Biochemist: The target is a VRR-NUC domain-containing protein from Agathobacter rectalis, possibly just one domain of it: MQEKDIEKKLRIGIKGIGGLCLKWVSPGYTGVPDRMILLPGGIIRFAELKAPGKTERKRQIVVQRILRHMGFIVYNSVDSVDKVQHIVAECKEVIQHNE

The starting nanobody, numbered sequentially rather than by an antibody scheme, is: QVQLVESGGGLVQAGDSLRLSCAASGRTSSSYNIGWFRQALGKEREFVAVIFRVDGITYYTDSVKGRFTISRDNAKNTVYLQMNSLKPEDTAVYYCARLIPANLLQLGRPDQYVYWGQGTQVTVSS

Folding the sequences together gives this model.
Amino acid sequence: MQEKDIEKKLRIGIKGIGGLCLKWVSPGYTGVPDRMILLPGGIIRFAELKAPGKTERKRQIVVQRILRHMGFIVYNSVDSVDKVQHIVAECKEVIQHNE
Amino acid sequence: QVQLVESGGGLVQAGDSLRLSCAASGRTSSSYNIGWFRQALGKEREFVAVIFRVDGITYYTDSVKGRFTISRDNAKNTVYLQMNSLKPEDTAVYYCARLIPANLLQLGRPDQYVYWGQGTQVTVSS
């Protein structure tokens, strides 16, 4: 299973619960997570996708810490279908909890 | 319906250690962010610690840092709170609950948690 397969499962899963999983491109700031997850209720969180068995580079870890310090939820090392399923289930429940 | 159950409370002496367990009755409990709160007699519930499922990141209230450790055993679907160097001030009913977080700024707010357990009493005598 490649990173693109994990990305597709996350994107489809988030869309299926009423959210958007968009690629985050930041030319002026390196190391941002791959994905912005936008949920109904004005909720934003981030995900760093990895091929199975790969981990974040040092720059990515620093950026993830900065984002978490600001209060954003960052799903790091999203490298399996199991992690995708947990993320989608949690996001679904967050949407429902804020209704 | 999911139910969380705390266990491991008891009466101990100051300086002792105690390990609390939080187990879920449903099949989906392994996907939960789990937090511990405590409530001393006549006080409001206060946040103790939380462990996140996806990345295993932990957060603690300042008064327990270095003494308490929250951990997860994925094989048993159980979250533990290891409490070392216990003080009389740690005396409380300890509750576990599932965190459904909008963000990381409100981890100490009880309204961000669901499926509260019945609680387990911890009493630390001097």

How does it sit?

Structural biologist: Every structure and binding outcome here is computed, not measured. The binder's CDR2 lies against target R68, Y75 and the helix carrying D82, H86 and I87. CDR1 reaches target E90, while CDR3 stretches from target E93, V94 and H97 across R45 to G71, F72 and I73.

Biochemist: Does V54I, in CDR2, damage binding?

Structural biologist: No, predicted binding improves. Isoleucine keeps valine's contacts with target Y75, H86 and I87 and also reaches K83, probably filling the site better. Binder R53 loses its salt bridge to target D82 and its packing against H86, but V54I joins the parent sequence.

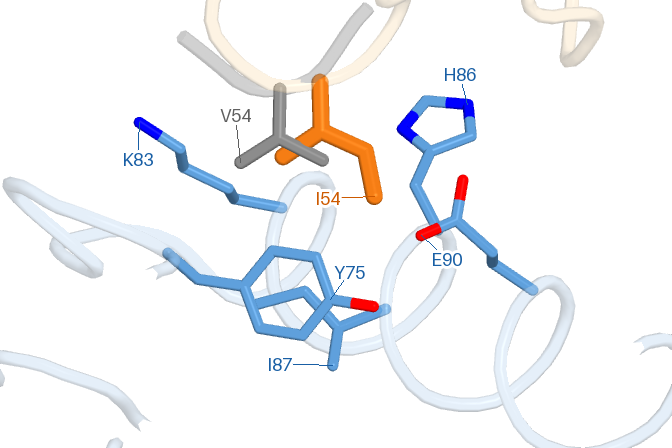
V54I beside target Y75, K83, H86, I87 and E90, with the old side chain gray, the new one orange and target residues blue. Throughout, dashed lines are the polar contacts of just the one model drawn; a bond that most other predictions lack is treated as absent in the text.

Biochemist: Imagine the parent sequence with only I100M, in CDR3. How does affinity compare?

Structural biologist: It is predicted to be far lower. Isoleucine rests against target E93, V94 and H97, whereas the methionine variant has no reliable pose. The branched shape may matter. We keep isoleucine.

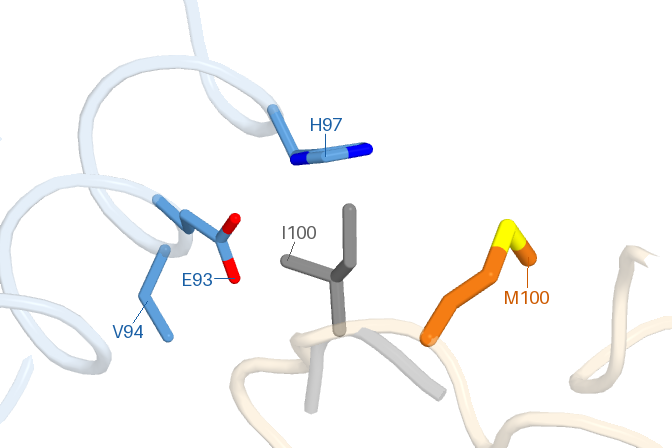
I100M with target E93, V94 and H97.

Biochemist: Which way does Q112H, in CDR3, shift affinity?

Structural biologist: Neither way, by prediction. Glutamine only grazes target H97 and N98, and histidine makes no lasting contact, so little seems at stake. Glutamine stays.

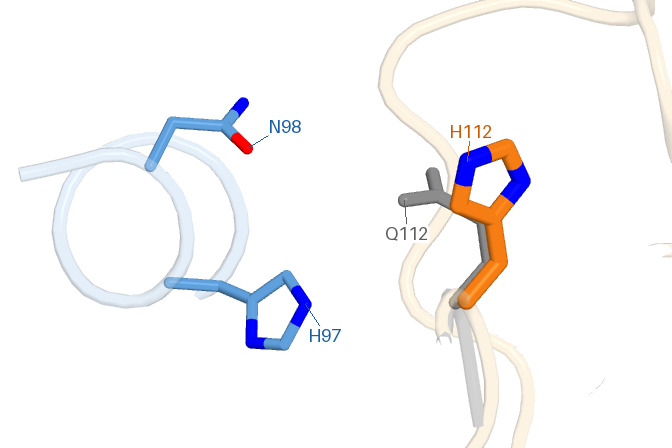
Q112H with target H97 and N98.

Biochemist: Does P101R, in CDR3, harm binding?

Structural biologist: Yes, predicted binding suffers badly. Proline touches target I73, and its backbone hydrogen-bonds to R45. With arginine, the binder cannot be placed confidently, perhaps because the loop needs proline's compact, rigid ring. Proline stays.

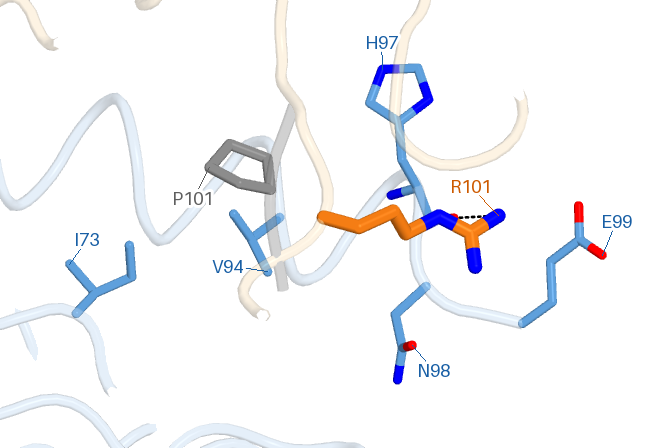
P101R with target I73, V94, H97, N98 and E99.

Biochemist: How would a variant with both R53W and I57E, in CDR2, compare?

Structural biologist: Its predicted affinity is higher. R53 only brushes target H86, while tryptophan lays its broad ring against K83 and H86. Glutamate has less contact with target R68 than isoleucine had. Binder S31 gains a backbone hydrogen bond to target H86, and binder I100 leaves target H97. Neither edit can be credited alone, and both carry forward.

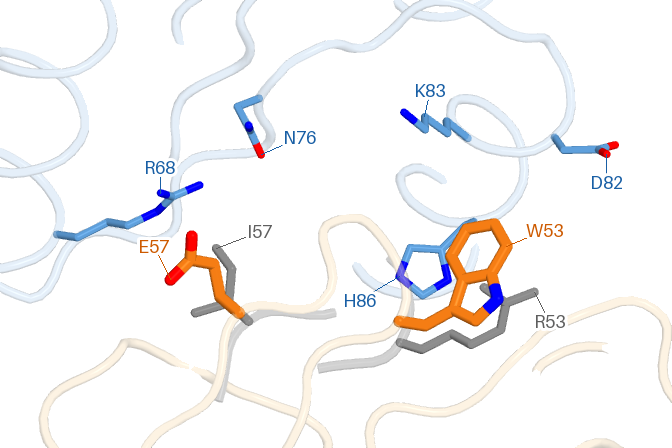
R53W and I57E with target R68, N76, D82, K83 and H86.

Biochemist: Where does D55G, in the same loop, move affinity?

Structural biologist: Upward, in the prediction. Aspartate's salt bridge to target R68 disappears, and glycine just skims N76, but binder E57 now settles against R68. Perhaps the neighboring acids were competing for that arginine, or glycine eases the turn. D55G enters the parent sequence.

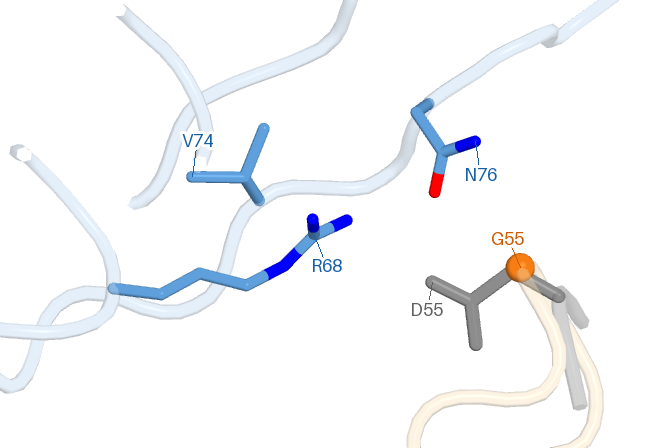
D55G with target R68, V74 and N76.

Biochemist: Is L104Q, in CDR3, damaging?

Structural biologist: Yes, predicted binding falls sharply. Leucine nestles among target R68, G71, F72 and I73. Glutamine keeps the backbone hydrogen bond to G71 but loses F72, and a polar amide probably suits this greasy patch poorly. Binder F52 and D111 also lose hold of target I73 and H97, respectively. We keep leucine.

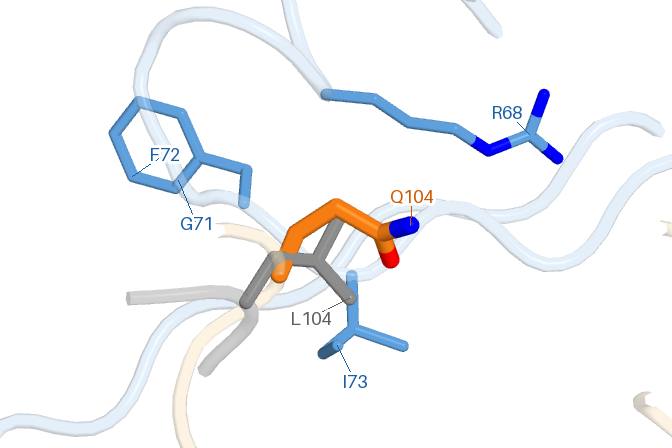
L104Q with target R68, G71, F72 and I73.

Biochemist: How does the parent sequence compare with I54L?

Structural biologist: Their predicted affinities are comparable. Both side chains touch target Y75, K83, H86 and I87, suggesting that hydrophobic bulk matters more here than branching. Isoleucine remains.

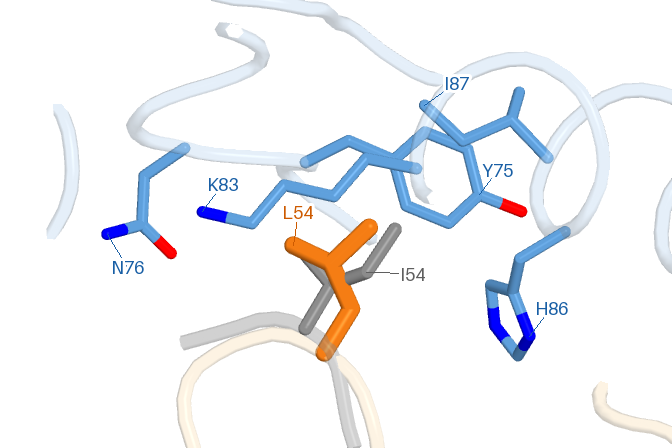
I54L with target Y75, N76, K83, H86 and I87.

Biochemist: Which direction does P101L take affinity?

Structural biologist: Steeply downward, by prediction. Leucine retains the backbone bond to target R45 and the contact with I73, but misses E90, which proline touches in the current parent sequence. Hydrophobicity alone apparently cannot replace the ring, so proline stays.

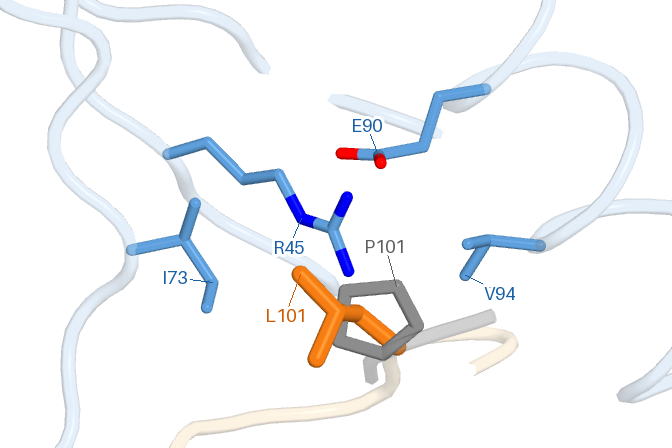
P101L with target R45, I73, E90 and V94.

Biochemist: Does L104F weaken binding?

Structural biologist: It does in the prediction. Phenylalanine, like glutamine, loses target F72. Binder L105 gains target H69 and M70, but binder F52, I54 and E57 slip off target I73, Y75 and R68, respectively. I infer that the site needs leucine's shape as well as its greasiness. We drop the edit.

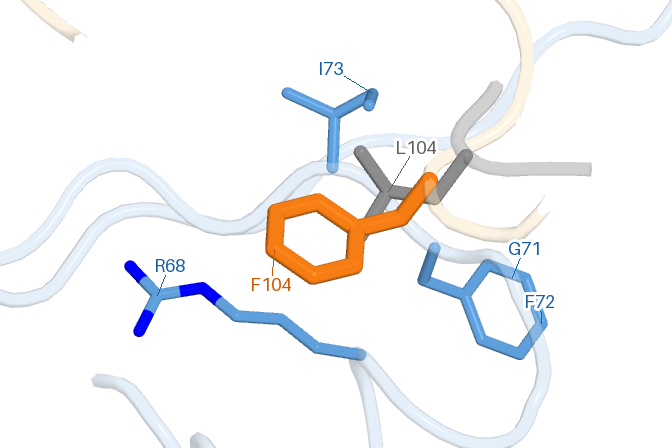
L104F with target R68, G71, F72 and I73.

Biochemist: Suppose the only difference is E57S. What happens to affinity?

Structural biologist: It is expected to be lower. In the parent sequence, glutamate lies along target R68 and forms a salt bridge with it. Short, neutral serine hardly reaches it, which likely explains the loss. Glutamate stays.

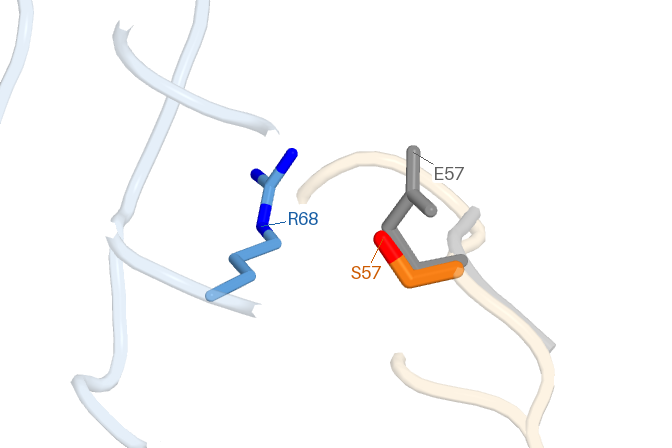
E57S with target R68.

Biochemist: Which way does A102W, in CDR3, push affinity?

Structural biologist: Predicted affinity holds level. Both residues hydrogen-bond to target R45 through the backbone. Tryptophan adds contacts with target I43 and N98, so there seems to be room, though no clear reward. We keep alanine.

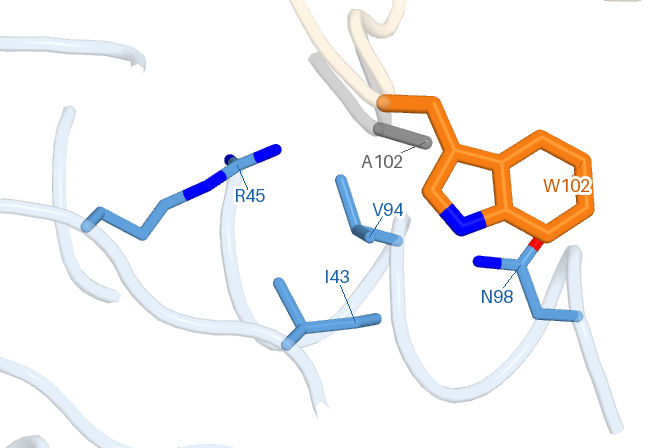
A102W with target I43, R45, V94 and N98.

Biochemist: Does N33Q, in CDR1, impair binding?

Structural biologist: Yes, predicted binding suffers. Glutamine keeps asparagine's hydrogen bond to target E90 and adds one to H86, but binder F52 loses target I73. The longer side chain may disturb nearby packing. Asparagine stays.

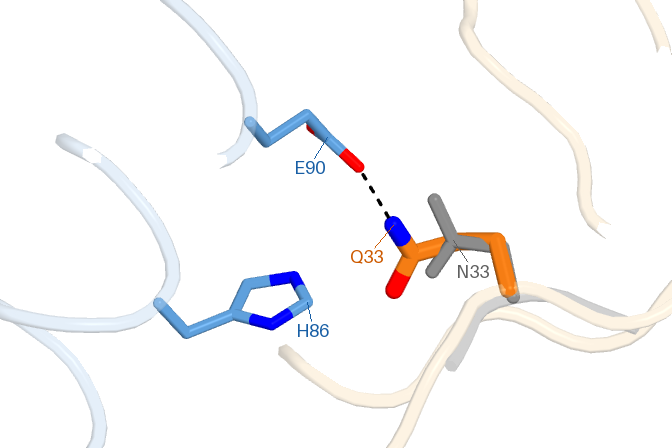
N33Q with target H86 and E90.

Biochemist: How would affinity compare with L105R, in CDR3?

Structural biologist: It is predicted to be roughly unchanged. Arginine touches target G71, as leucine does, and adds a hydrogen bond to the H69 backbone without evident benefit. Leucine remains.

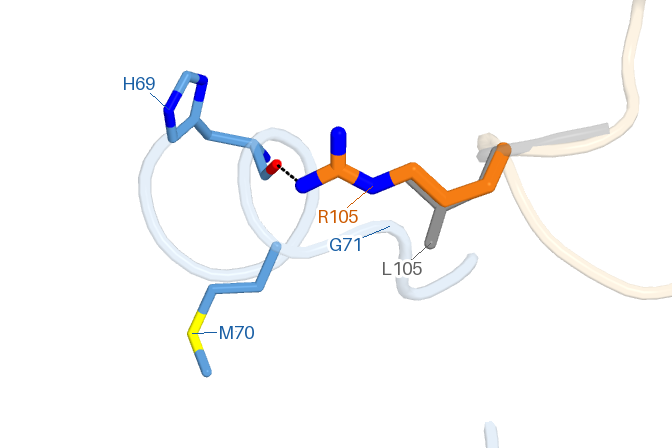
L105R with target H69, M70 and G71.

Biochemist: Where do P101A and L104F together send affinity?

Structural biologist: Far downward, by prediction. Alanine keeps the backbone bond to target R45 but loses I73 and E90, while phenylalanine again misses F72. L104F alone costs less, suggesting that removing proline adds to the damage. Neither is kept.

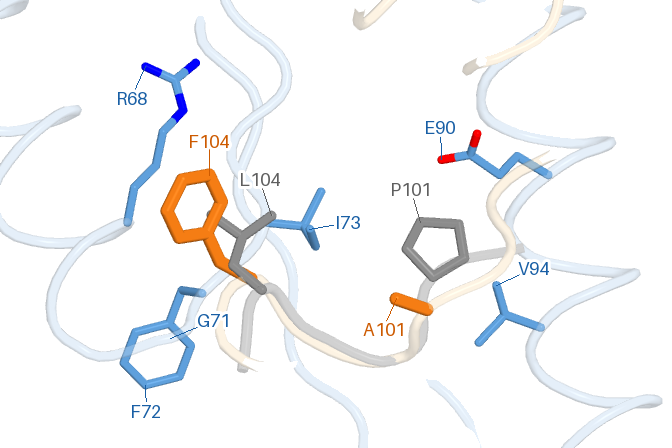
P101A and L104F with target R68, G71, F72, I73, E90 and V94.

Biochemist: Does combining S29F, in CDR1, with P101I hurt binding?

Structural biologist: Yes, the predicted loss is large. Neither residue at binder position 29 holds a target contact, and I101 loses target I73 and E90. Binder W53 gains target I87 and E90, while binder I54 leaves target K83 and H86. I suspect the proline replacement, though this variant cannot separate the edits. Both are discarded.

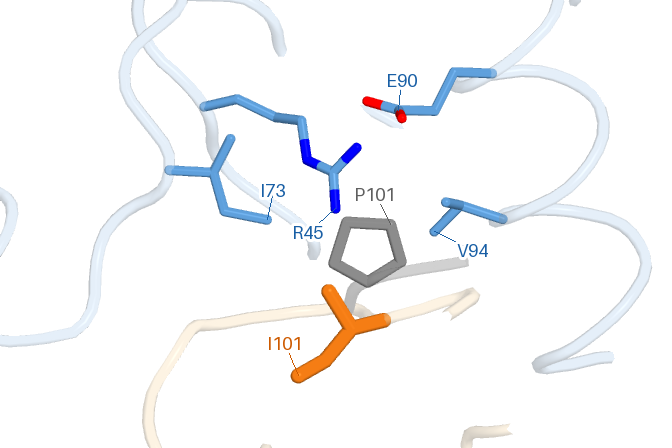
P101I with target R45, I73, E90 and V94.

Biochemist: Picture P101S alone. How does it compare?

Structural biologist: Its predicted affinity is lower. Serine keeps the backbone bond to target R45 but gives up I73 and E90, and binder I100 trades target V94 for H97. The contacts don't explain why this costs less than leucine does. Proline stays.

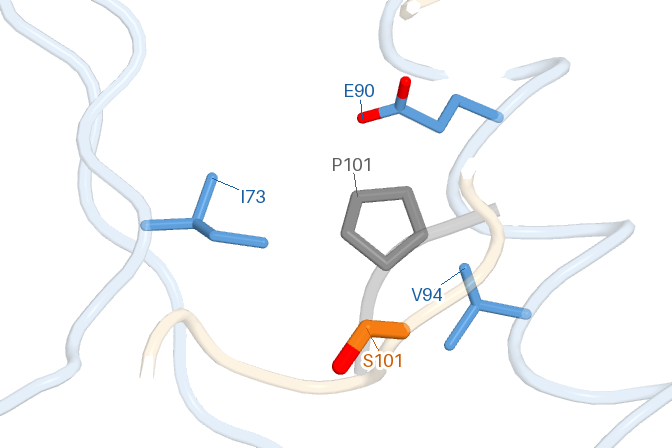
P101S with target I73, E90 and V94.

Biochemist: Which way does D111S, in CDR3, move affinity?

Structural biologist: Neither way, as modelled. The hydrogen bond to target H97 involves the backbone and survives, so the acidic side chain looks dispensable. The parent sequence is unchanged.

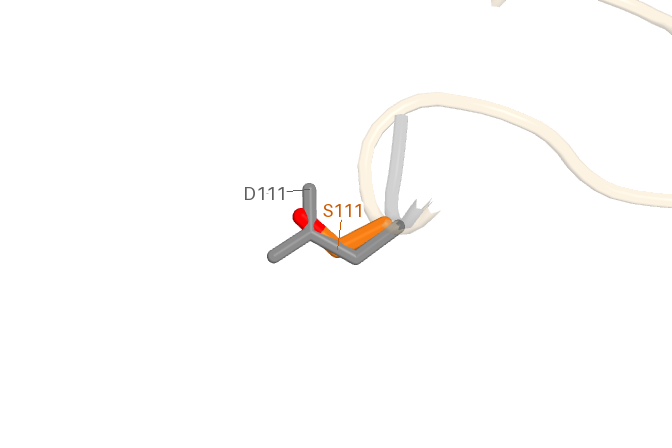
D111S, with no target residue close enough to be drawn.

Biochemist: Does N33R damage binding?

Structural biologist: Yes, predicted binding suffers greatly. Arginine replaces the hydrogen bond to target E90 with a salt bridge, but brings its positive charge near target R45. Binder P101 loses target I73, and binder S31 loses its bond to target H86. As with glutamine, length may be the problem, here compounded by repulsion. We keep asparagine.

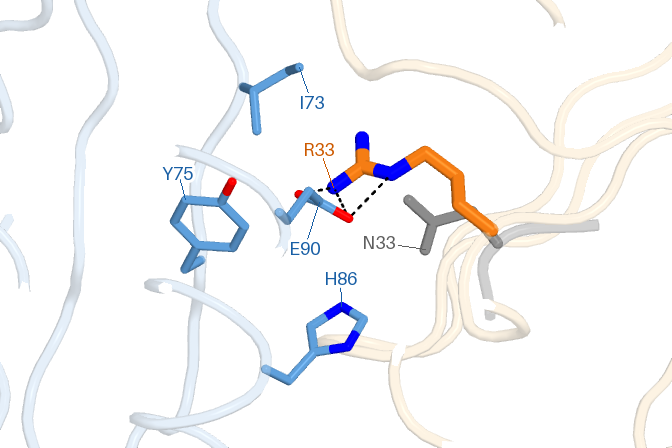
N33R with target I73, Y75, H86 and E90.

Biochemist: Which design comes out best overall?

Structural biologist: The one carrying R53W, V54I, D55G and I57E. It has a confidently modelled interface and is predicted to bind far better than the start.

Its sequence is: QVQLVESGGGLVQAGDSLRLSCAASGRTSSSYNIGWFRQALGKEREFVAVIFWIGGETYYTDSVKGRFTISRDNAKNTVYLQMNSLKPEDTAVYYCARLIPANLLQLGRPDQYVYWGQGTQVTVSS

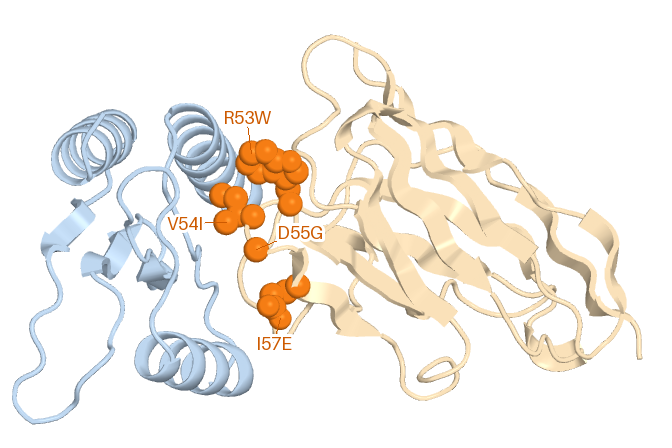
The whole final complex, with the target pale blue, the binder pale orange and side chains that differ from the start as orange spheres.

Biochemist: So what does this target want from a binder?

Structural biologist: In CDR2, the predictions favor isoleucine or leucine at 54 against target Y75, K83, H86 and I87, and glutamate at 57 facing target R68, with glycine at 55. Tryptophan at 53 covers target D82, K83 and H86, though its benefit is not isolated. In CDR1, they favor short, neutral N33 at target E90.

In CDR3, they favor I100 against target E93 and V94, P101 against target I73 and E90, and L104 against target F72 and I73. Binder R98 pairs with target E93, but no variant tests it. Binder positions 102, 105, 111 and 112 tolerate the edits tried without clear gain. The predictions argue against replacing P101, lengthening N33, putting methionine at 100 or serine at 57, and making 104 polar or aromatic.